# Changing a minibinder against a thylakoid lumenal protein

Target, the chloroplastic thylakoid lumenal 19 kDa protein of Arabidopsis thaliana: EGNQTYKIYYGTAASAANYGGYGGNSDRKTSAEYVYDVPEGWKERLVSKVEKGTNGTDSEFYNPKKKTEKEYLTFLAGFRQLAPRDVILNNLALSDVELQDLIAGADKVVSEERKDETGQVYYLYEIDGVGKHSLITVTCSKNRLYAHFVNAPAPEWNRDHDTLTHLRDSFKTVSSS

Starting minibinder, 63 residues: MSVEDLLKLAEELIKETTDPKEKQRLERTYKILKKYGDYLEEMPKLKPRYQRYLERQRRKVRQ

Predicted structure:
Amino acid sequence: EGNQTYKIYYGTAASAANYGGYGGNSDRKTSAEYVYDVPEGWKERLVSKVEKGTNGTDSEFYNPKKKTEKEYLTFLAGFRQLAPRDVILNNLALSDVELQDLIAGADKVVSEERKDETGQVYYLYEIDGVGKHSLITVTCSKNRLYAHFVNAPAPEWNRDHDTLTHLRDSFKTVSSS
Amino acid sequence: MSVEDLLKLAEELIKETTDPKEKQRLERTYKILKKYGDYLEEMPKLKPRYQRYLERQRRKVRQ
């Protein structure tokens, strides 16, 4: 998709007080704890306070033409550091039946470690499962384990893989004071 | 429960579980607990998540 454009989502994994913050995108820029790119034309699924507390999902955007083509961010509080990559992936799957099923049927599960320019460490996972592809990026920042997911059914992955890989690569935590 | 207790529970559940996907999930979890047990004892957020998972699986199998 050589013509795909993106917006930046500025996320705050903060308390209910962020819901009451009525500023525009510039106000979110100054308070953001993480960012990722969203393809122009994708829609936000509003994540309820109950779901955030239950599943850890903080934000989600999806392609309105195929709602299972989507990206979302989860976090777990209380994580001071990363564990080994296989421990982390297994831990994410303990409470995520869809992820467990994807891993169980996968032709390939590949992972690697990357560092950004600030020294922040990210784990990247790619799972090529039955009928579905998942790109997962995990990092620890300020006592939270963040996980960014980019999911697509196989036809959408085959068509949109450059866009979806761009989304995976766009996620980062913000280490502002 | 200690990681040693969790390993014993996982071994029992693997033997008792007939669903192939659930059995495979338990086996992956068992390998993590066995390989990284000392590490998991030091990570207060990780061990309770594994314990909760195994207790949930125990309720499924033994009802």

The target site runs from loop residues Gly78, Phe79 and Pro84 onto a helical surface, where nonpolar Val87, Ala93 and Leu94 lie among polar Asp86, Asn90, Asn91, Gln100 and Asp101. The binder meets it with helices 2 and 3 and their connecting loop. All structures and binding outcomes here are computed, not measured. Each mutant is made from, and compared with, the incumbent, the best design so far.

## Binder Leu53

Leucine in place of Tyr53, on helix 3, gives a looser predicted binder than the incumbent. Tyrosine rests against target Leu94, while leucine only grazes it, suggesting that the ring's reach matters.

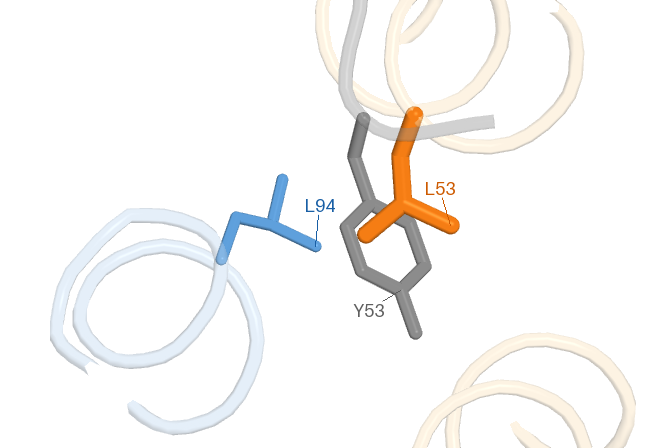
Leucine in place of Tyr53 beside target Leu94, with the old side chain gray, the new one orange and the target blue. Each close-up shows one of several predicted models, with close polar atoms joined by dashes; the discussion ignores those that don't recur across predictions.

## Binder His32, Pro46 and Gln50

Here's the takeaway for histidine in place of Ile32, proline in place of Leu46 and glutamine in place of Tyr50: predicted binding deteriorates sharply. The original residues contact target Phe79, Val87, Asn90 and Leu94, but the mutant cannot be placed reliably. Proline may disturb helix 3, though its effect is not isolated.

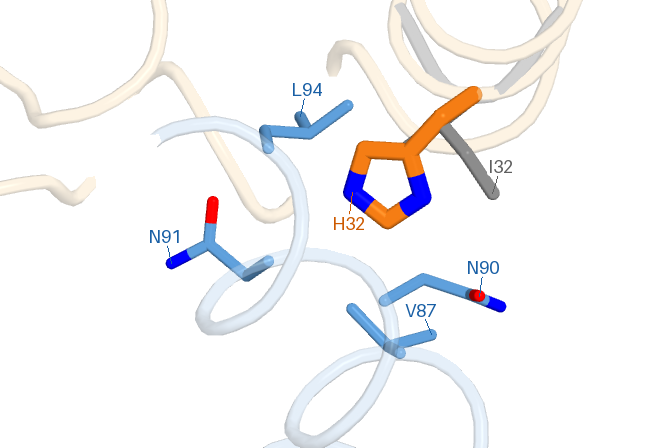
Histidine in place of Ile32 near target Val87 and Asn90, with the old binder overlaid on the new pose.

## Binder Ser29, Ile39 and Ile46

There is reason to expect that serine in place of Thr29, with isoleucine in place of both Tyr39 and Leu46, makes binding much weaker. In the incumbent, Tyr39 covers target Ala83 and Pro84, and Leu46 meets target Phe79 and Asn91. No dependable pose emerges, so contacts cannot explain the loss.

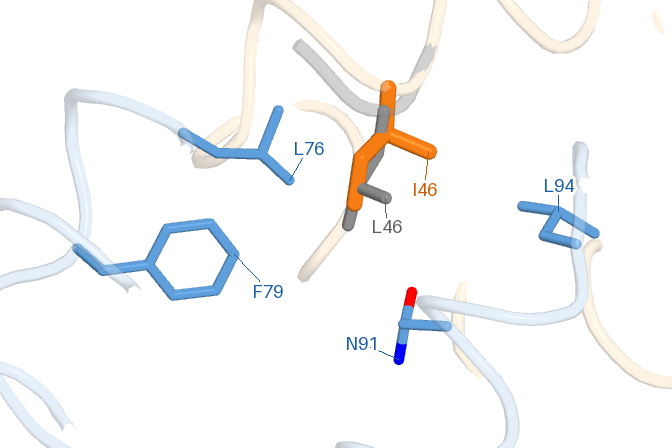
Isoleucine in place of Leu46 near target Phe79 and Asn91, with the old binder overlaid on the new pose.

## Binder Asn25, Trp40 and Ile46

Asparagine in place of Arg25, tryptophan in place of Leu40 and isoleucine in place of Leu46 give a far looser predicted binder. Position 25 loses its salt bridge to target Asp101, Ile46 meets target Val87 instead of Phe79, and the bulky tryptophan hardly engages. Binder Tyr50 also loses its hydrogen bonds. Any of these could contribute.

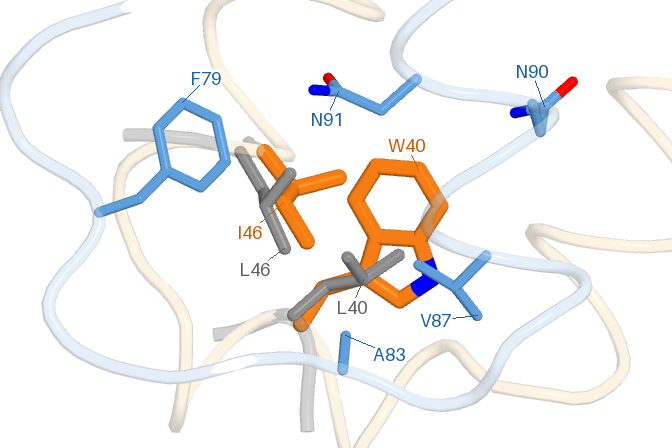
Isoleucine in place of Leu46 and tryptophan in place of Leu40, with target Phe79, Val87 and Asn90.

## Binder Tyr21, Asn36 and Leu39

For tyrosine in place of Lys21, asparagine in place of Tyr36 and leucine in place of Tyr39, all on helix 2, the takeaway is that predicted binding deteriorates. Tyr21 reaches target Ala104, but position 36 gives up target Pro84 and its hydrogen bond to Asp86, and position 39 loses target Ala83. The smaller side chains probably cover this patch less well.

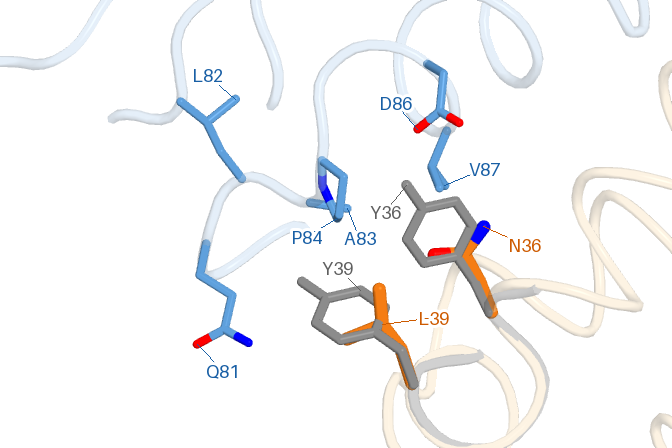
Asparagine in place of Tyr36 and leucine in place of Tyr39, with target Ala83, Pro84, Asp86 and Val87.

## Binder Ile46

Isoleucine in place of Leu46, alone, is expected to make binding much weaker. Leucine sits at the start of helix 3 against target Phe79 and Asn91; with isoleucine, the pose becomes uncertain. Branching nearer the backbone may fit poorly in this particular sequence, and could have contributed to both earlier losses involving Ile46.

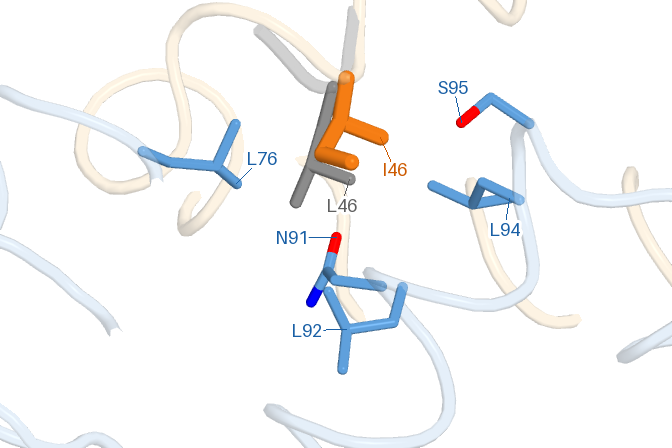
Isoleucine in place of Leu46 near target Leu76, Asn91 and Leu94, with the old binder overlaid on the new pose.

## Binder Ser29, Arg32 and Val39

Serine in place of Thr29, arginine in place of Ile32 and valine in place of Tyr39 yield a looser modelled binder. The pose shifts: long, polar Arg32 hydrogen-bonds to target Asn90 but leaves Asp86 and Val87, while Ser29 stays marginal. Val39 meets target Val87 instead of Ala83 and Pro84, and binder Tyr36 loses its bond to target Asp86. The new contacts apparently do not compensate.

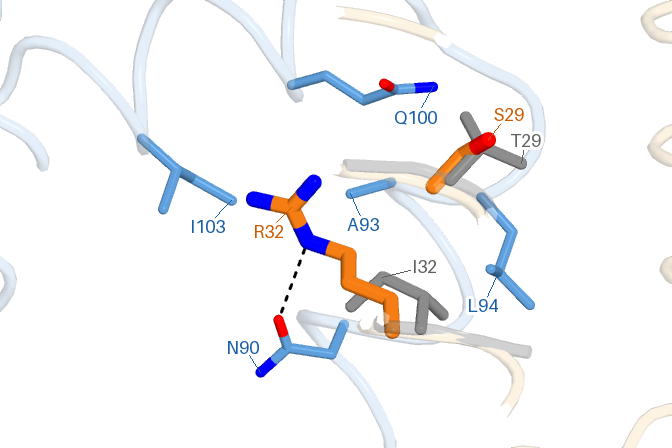
Arginine in place of Ile32 and serine in place of Thr29 near target Asn90 and Gln100, with the old binder overlaid on the new pose.

## Binder Asp24, Asn32 and Tyr49

With aspartate in place of Gln24, asparagine in place of Ile32 and tyrosine in place of Arg49, predicted binding deteriorates greatly. Asp24 only brushes target Ala104, and Asn32 bonds to target Asn90 but abandons Asp86 and Val87. Tyr49 turns toward target Leu76 and Phe79, giving up arginine's hydrogen bonds to Asn91 and Ser95. Lost packing and lost polar contacts may both matter.

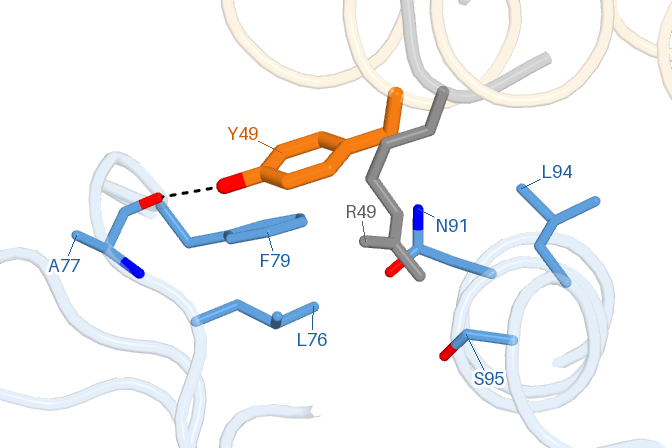
Tyrosine in place of Arg49, with target Leu76, Ala77, Phe79 and Asn91.

## Binder Ile39, Gln49 and Phe50

There is reason to expect much weaker binding from isoleucine in place of Tyr39, glutamine in place of Arg49 and phenylalanine in place of Tyr50. Ile39 keeps only target Pro84, and the shorter Gln49 bonds to target Asn91 but not Ser95. Phe50 still meets target Leu94 but, lacking a hydroxyl, loses the bonds to Asn90 and the Val87 backbone.

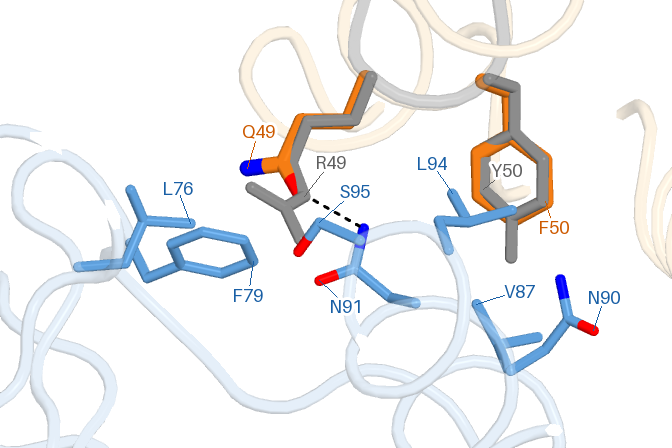
Glutamine in place of Arg49 and phenylalanine in place of Tyr50, with target Asn90, Asn91, Leu94 and Ser95.

## Binder Phe25, Met45 and Leu49

Phenylalanine in place of Arg25, methionine in place of Lys45 and leucine in place of Arg49 give a tighter predicted binder, which becomes the incumbent. On helix 2, Phe25 trades the salt bridge with target Asp101 for packing against Ala93 and Leu94, keeping Gln100. Loop residue Met45 retains target Gly78 but not Phe79, and Leu49 makes little contact. Binder Thr29 gains a hydrogen bond to target Asn90. Burial of nonpolar surface under the ring is a plausible, unisolated cause.

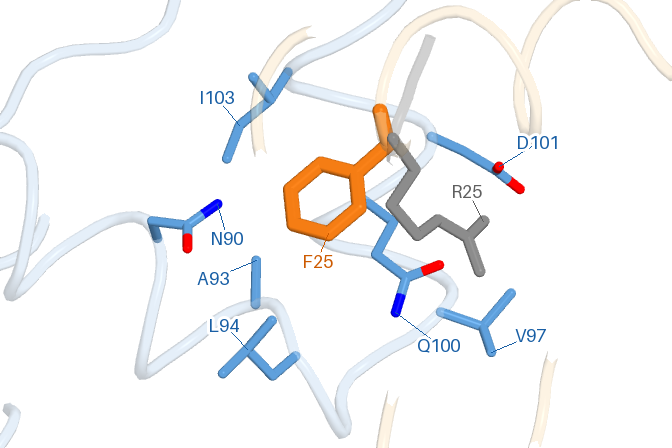
Phenylalanine in place of Arg25, with target Ala93, Leu94, Gln100 and Asp101.

## Binder Arg25, Glu39 and Glu45

Here's the takeaway for arginine in place of Phe25, with glutamate in place of both Tyr39 and Met45: computed binding deteriorates sharply. Arg25 recovers the salt bridge to target Asp101 but uncovers Ala93 and Leu94, and Glu39 finds no lasting partner. Glu45 bonds to the backbone of target Arg80, yet the polar gains seem not to repay the lost packing.

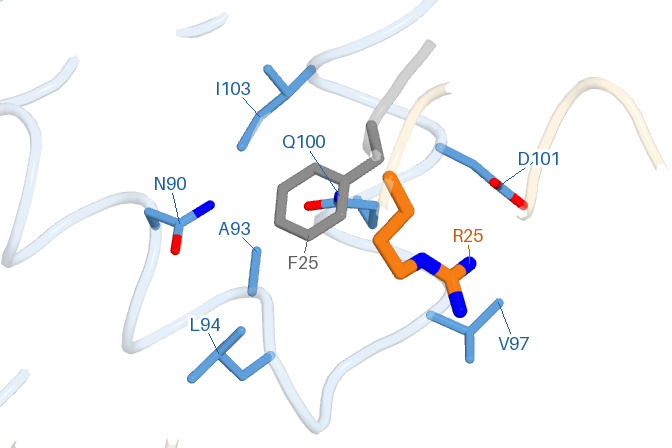
Arginine in place of Phe25, with target Ala93, Leu94, Val97 and Asp101.

## Binder Asn29, Arg49 and Phe50

Asparagine in place of Thr29, arginine in place of Leu49 and phenylalanine in place of Tyr50 are expected to make binding much weaker. The binder adopts a different pose, with Asn29 bonding to target Gln100 and Arg49 reaching target Asn55. Positions 29 and 50 both lose hydrogen bonds to target Asn90, which may have helped hold the incumbent's orientation.

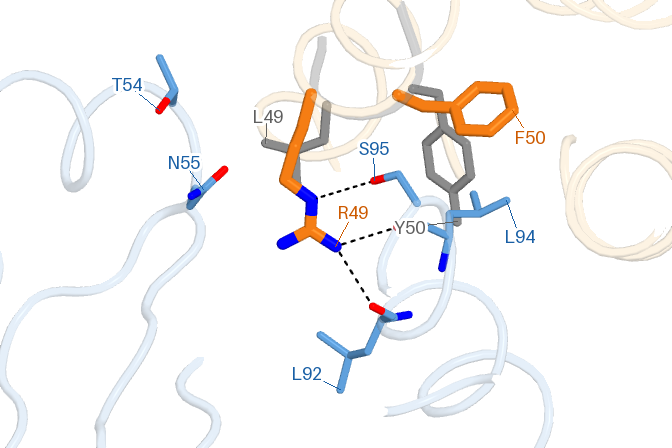
Phenylalanine in place of Tyr50 and arginine in place of Leu49 near target Asn55, Leu94 and Ser95, with the old binder overlaid on the new pose.

## Binder Phe24, Lys50 and Gln53

Phenylalanine in place of Gln24, lysine in place of Tyr50 and glutamine in place of Tyr53 produce a far looser predicted binder. The changes remove both helix 3 rings that lie against target Leu94, along with the glutamine beside Ala104. Losing the rings is a likely cost, but the pose is too uncertain to confirm it.

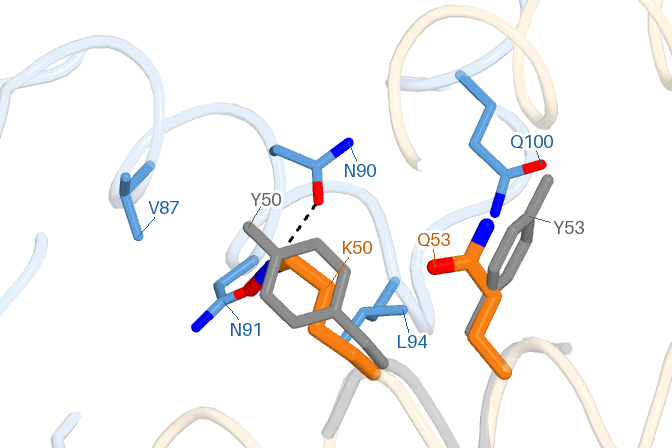
Lysine in place of Tyr50 and glutamine in place of Tyr53, with target Asn90, Asn91 and Leu94.

## Binder Arg49

With arginine in place of Leu49, predicted binding improves slightly, and the change is carried forward. Where leucine skims the surface, arginine restores hydrogen bonds to target Asn91 and Ser95, although binder Tyr50 lets go of that asparagine. A long hydrogen-bond donor seems to suit this polar spot. The earlier gain therefore appears to come from Phe25, Met45 or both.

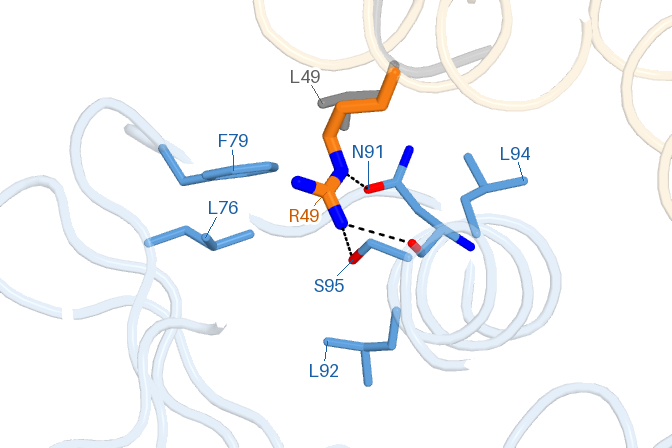
Arginine in place of Leu49, with target Asn91, Leu94 and Ser95.

## Binder Gln43, Ile46 and Ile61

There is reason to expect that glutamine in place of Met43, isoleucine in place of Leu46 and isoleucine in place of Val61 make binding slightly stronger, and all are kept. Neither loop position 43 nor helix 3 position 61 holds a stable target contact, before or after. Ile46 keeps target Phe79 but loses Asn91. The contacts do not explain the gain; tolerance of Ile46 apparently depends on the surrounding sequence.

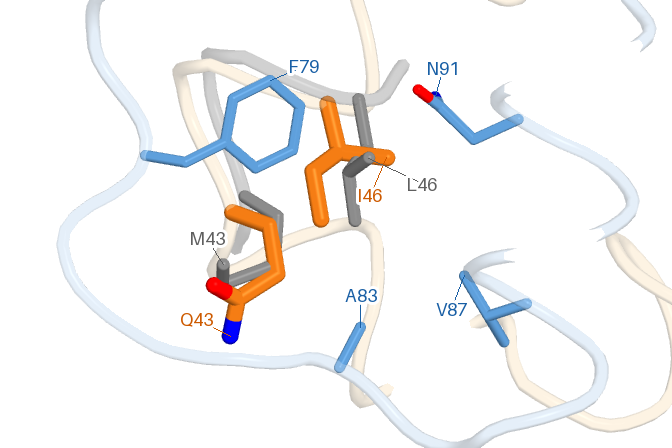
Isoleucine in place of Leu46 and glutamine in place of Met43, with target Phe79, Ala83 and Asn91.

## The resulting design

The best design overall: MSVEDLLKLAEELIKETTDPKEKQFLERTYKILKKYGDYLEEQPMIKPRYQRYLERQRRKIRQ

It carries Phe25, Gln43, Met45, Ile46 and Ile61, and is predicted to bind far better than the start, with a confidently modelled interface.

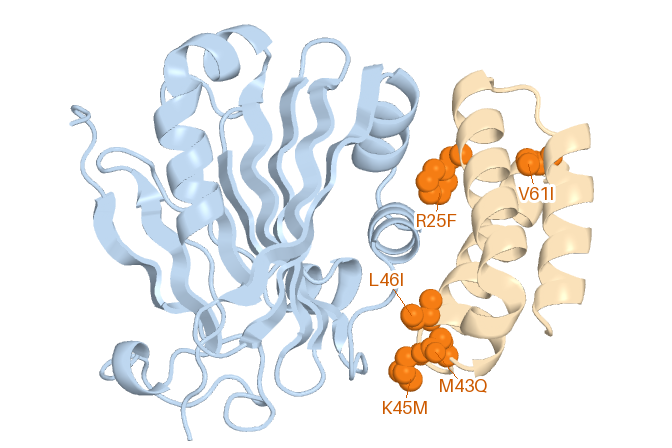
The whole complex, with the target pale blue, the binder pale orange and side chains that differ from the start as orange spheres.

## What this target wants

The predictions favor aromatic rings around target Leu94, supplied by binder Phe25, Tyr50 and Tyr53, though only position 53 is tested alone. They also favor hydrogen-bonding partners for the target's asparagines: binder Thr29 and Tyr50 for Asn90, and binder Arg49 for Asn91. Toward target Pro84 and Asp86, the preferred designs keep nonpolar Ile32 and the broad rings of Tyr36 and Tyr39. Target Phe79 takes an aliphatic side chain at binder position 46, with the choice of leucine or isoleucine depending on context.

The predictions disfavor replacing the interface tyrosines, removing the Tyr50 hydroxyl, or trading packing for added charge, although most of that evidence comes from combined changes.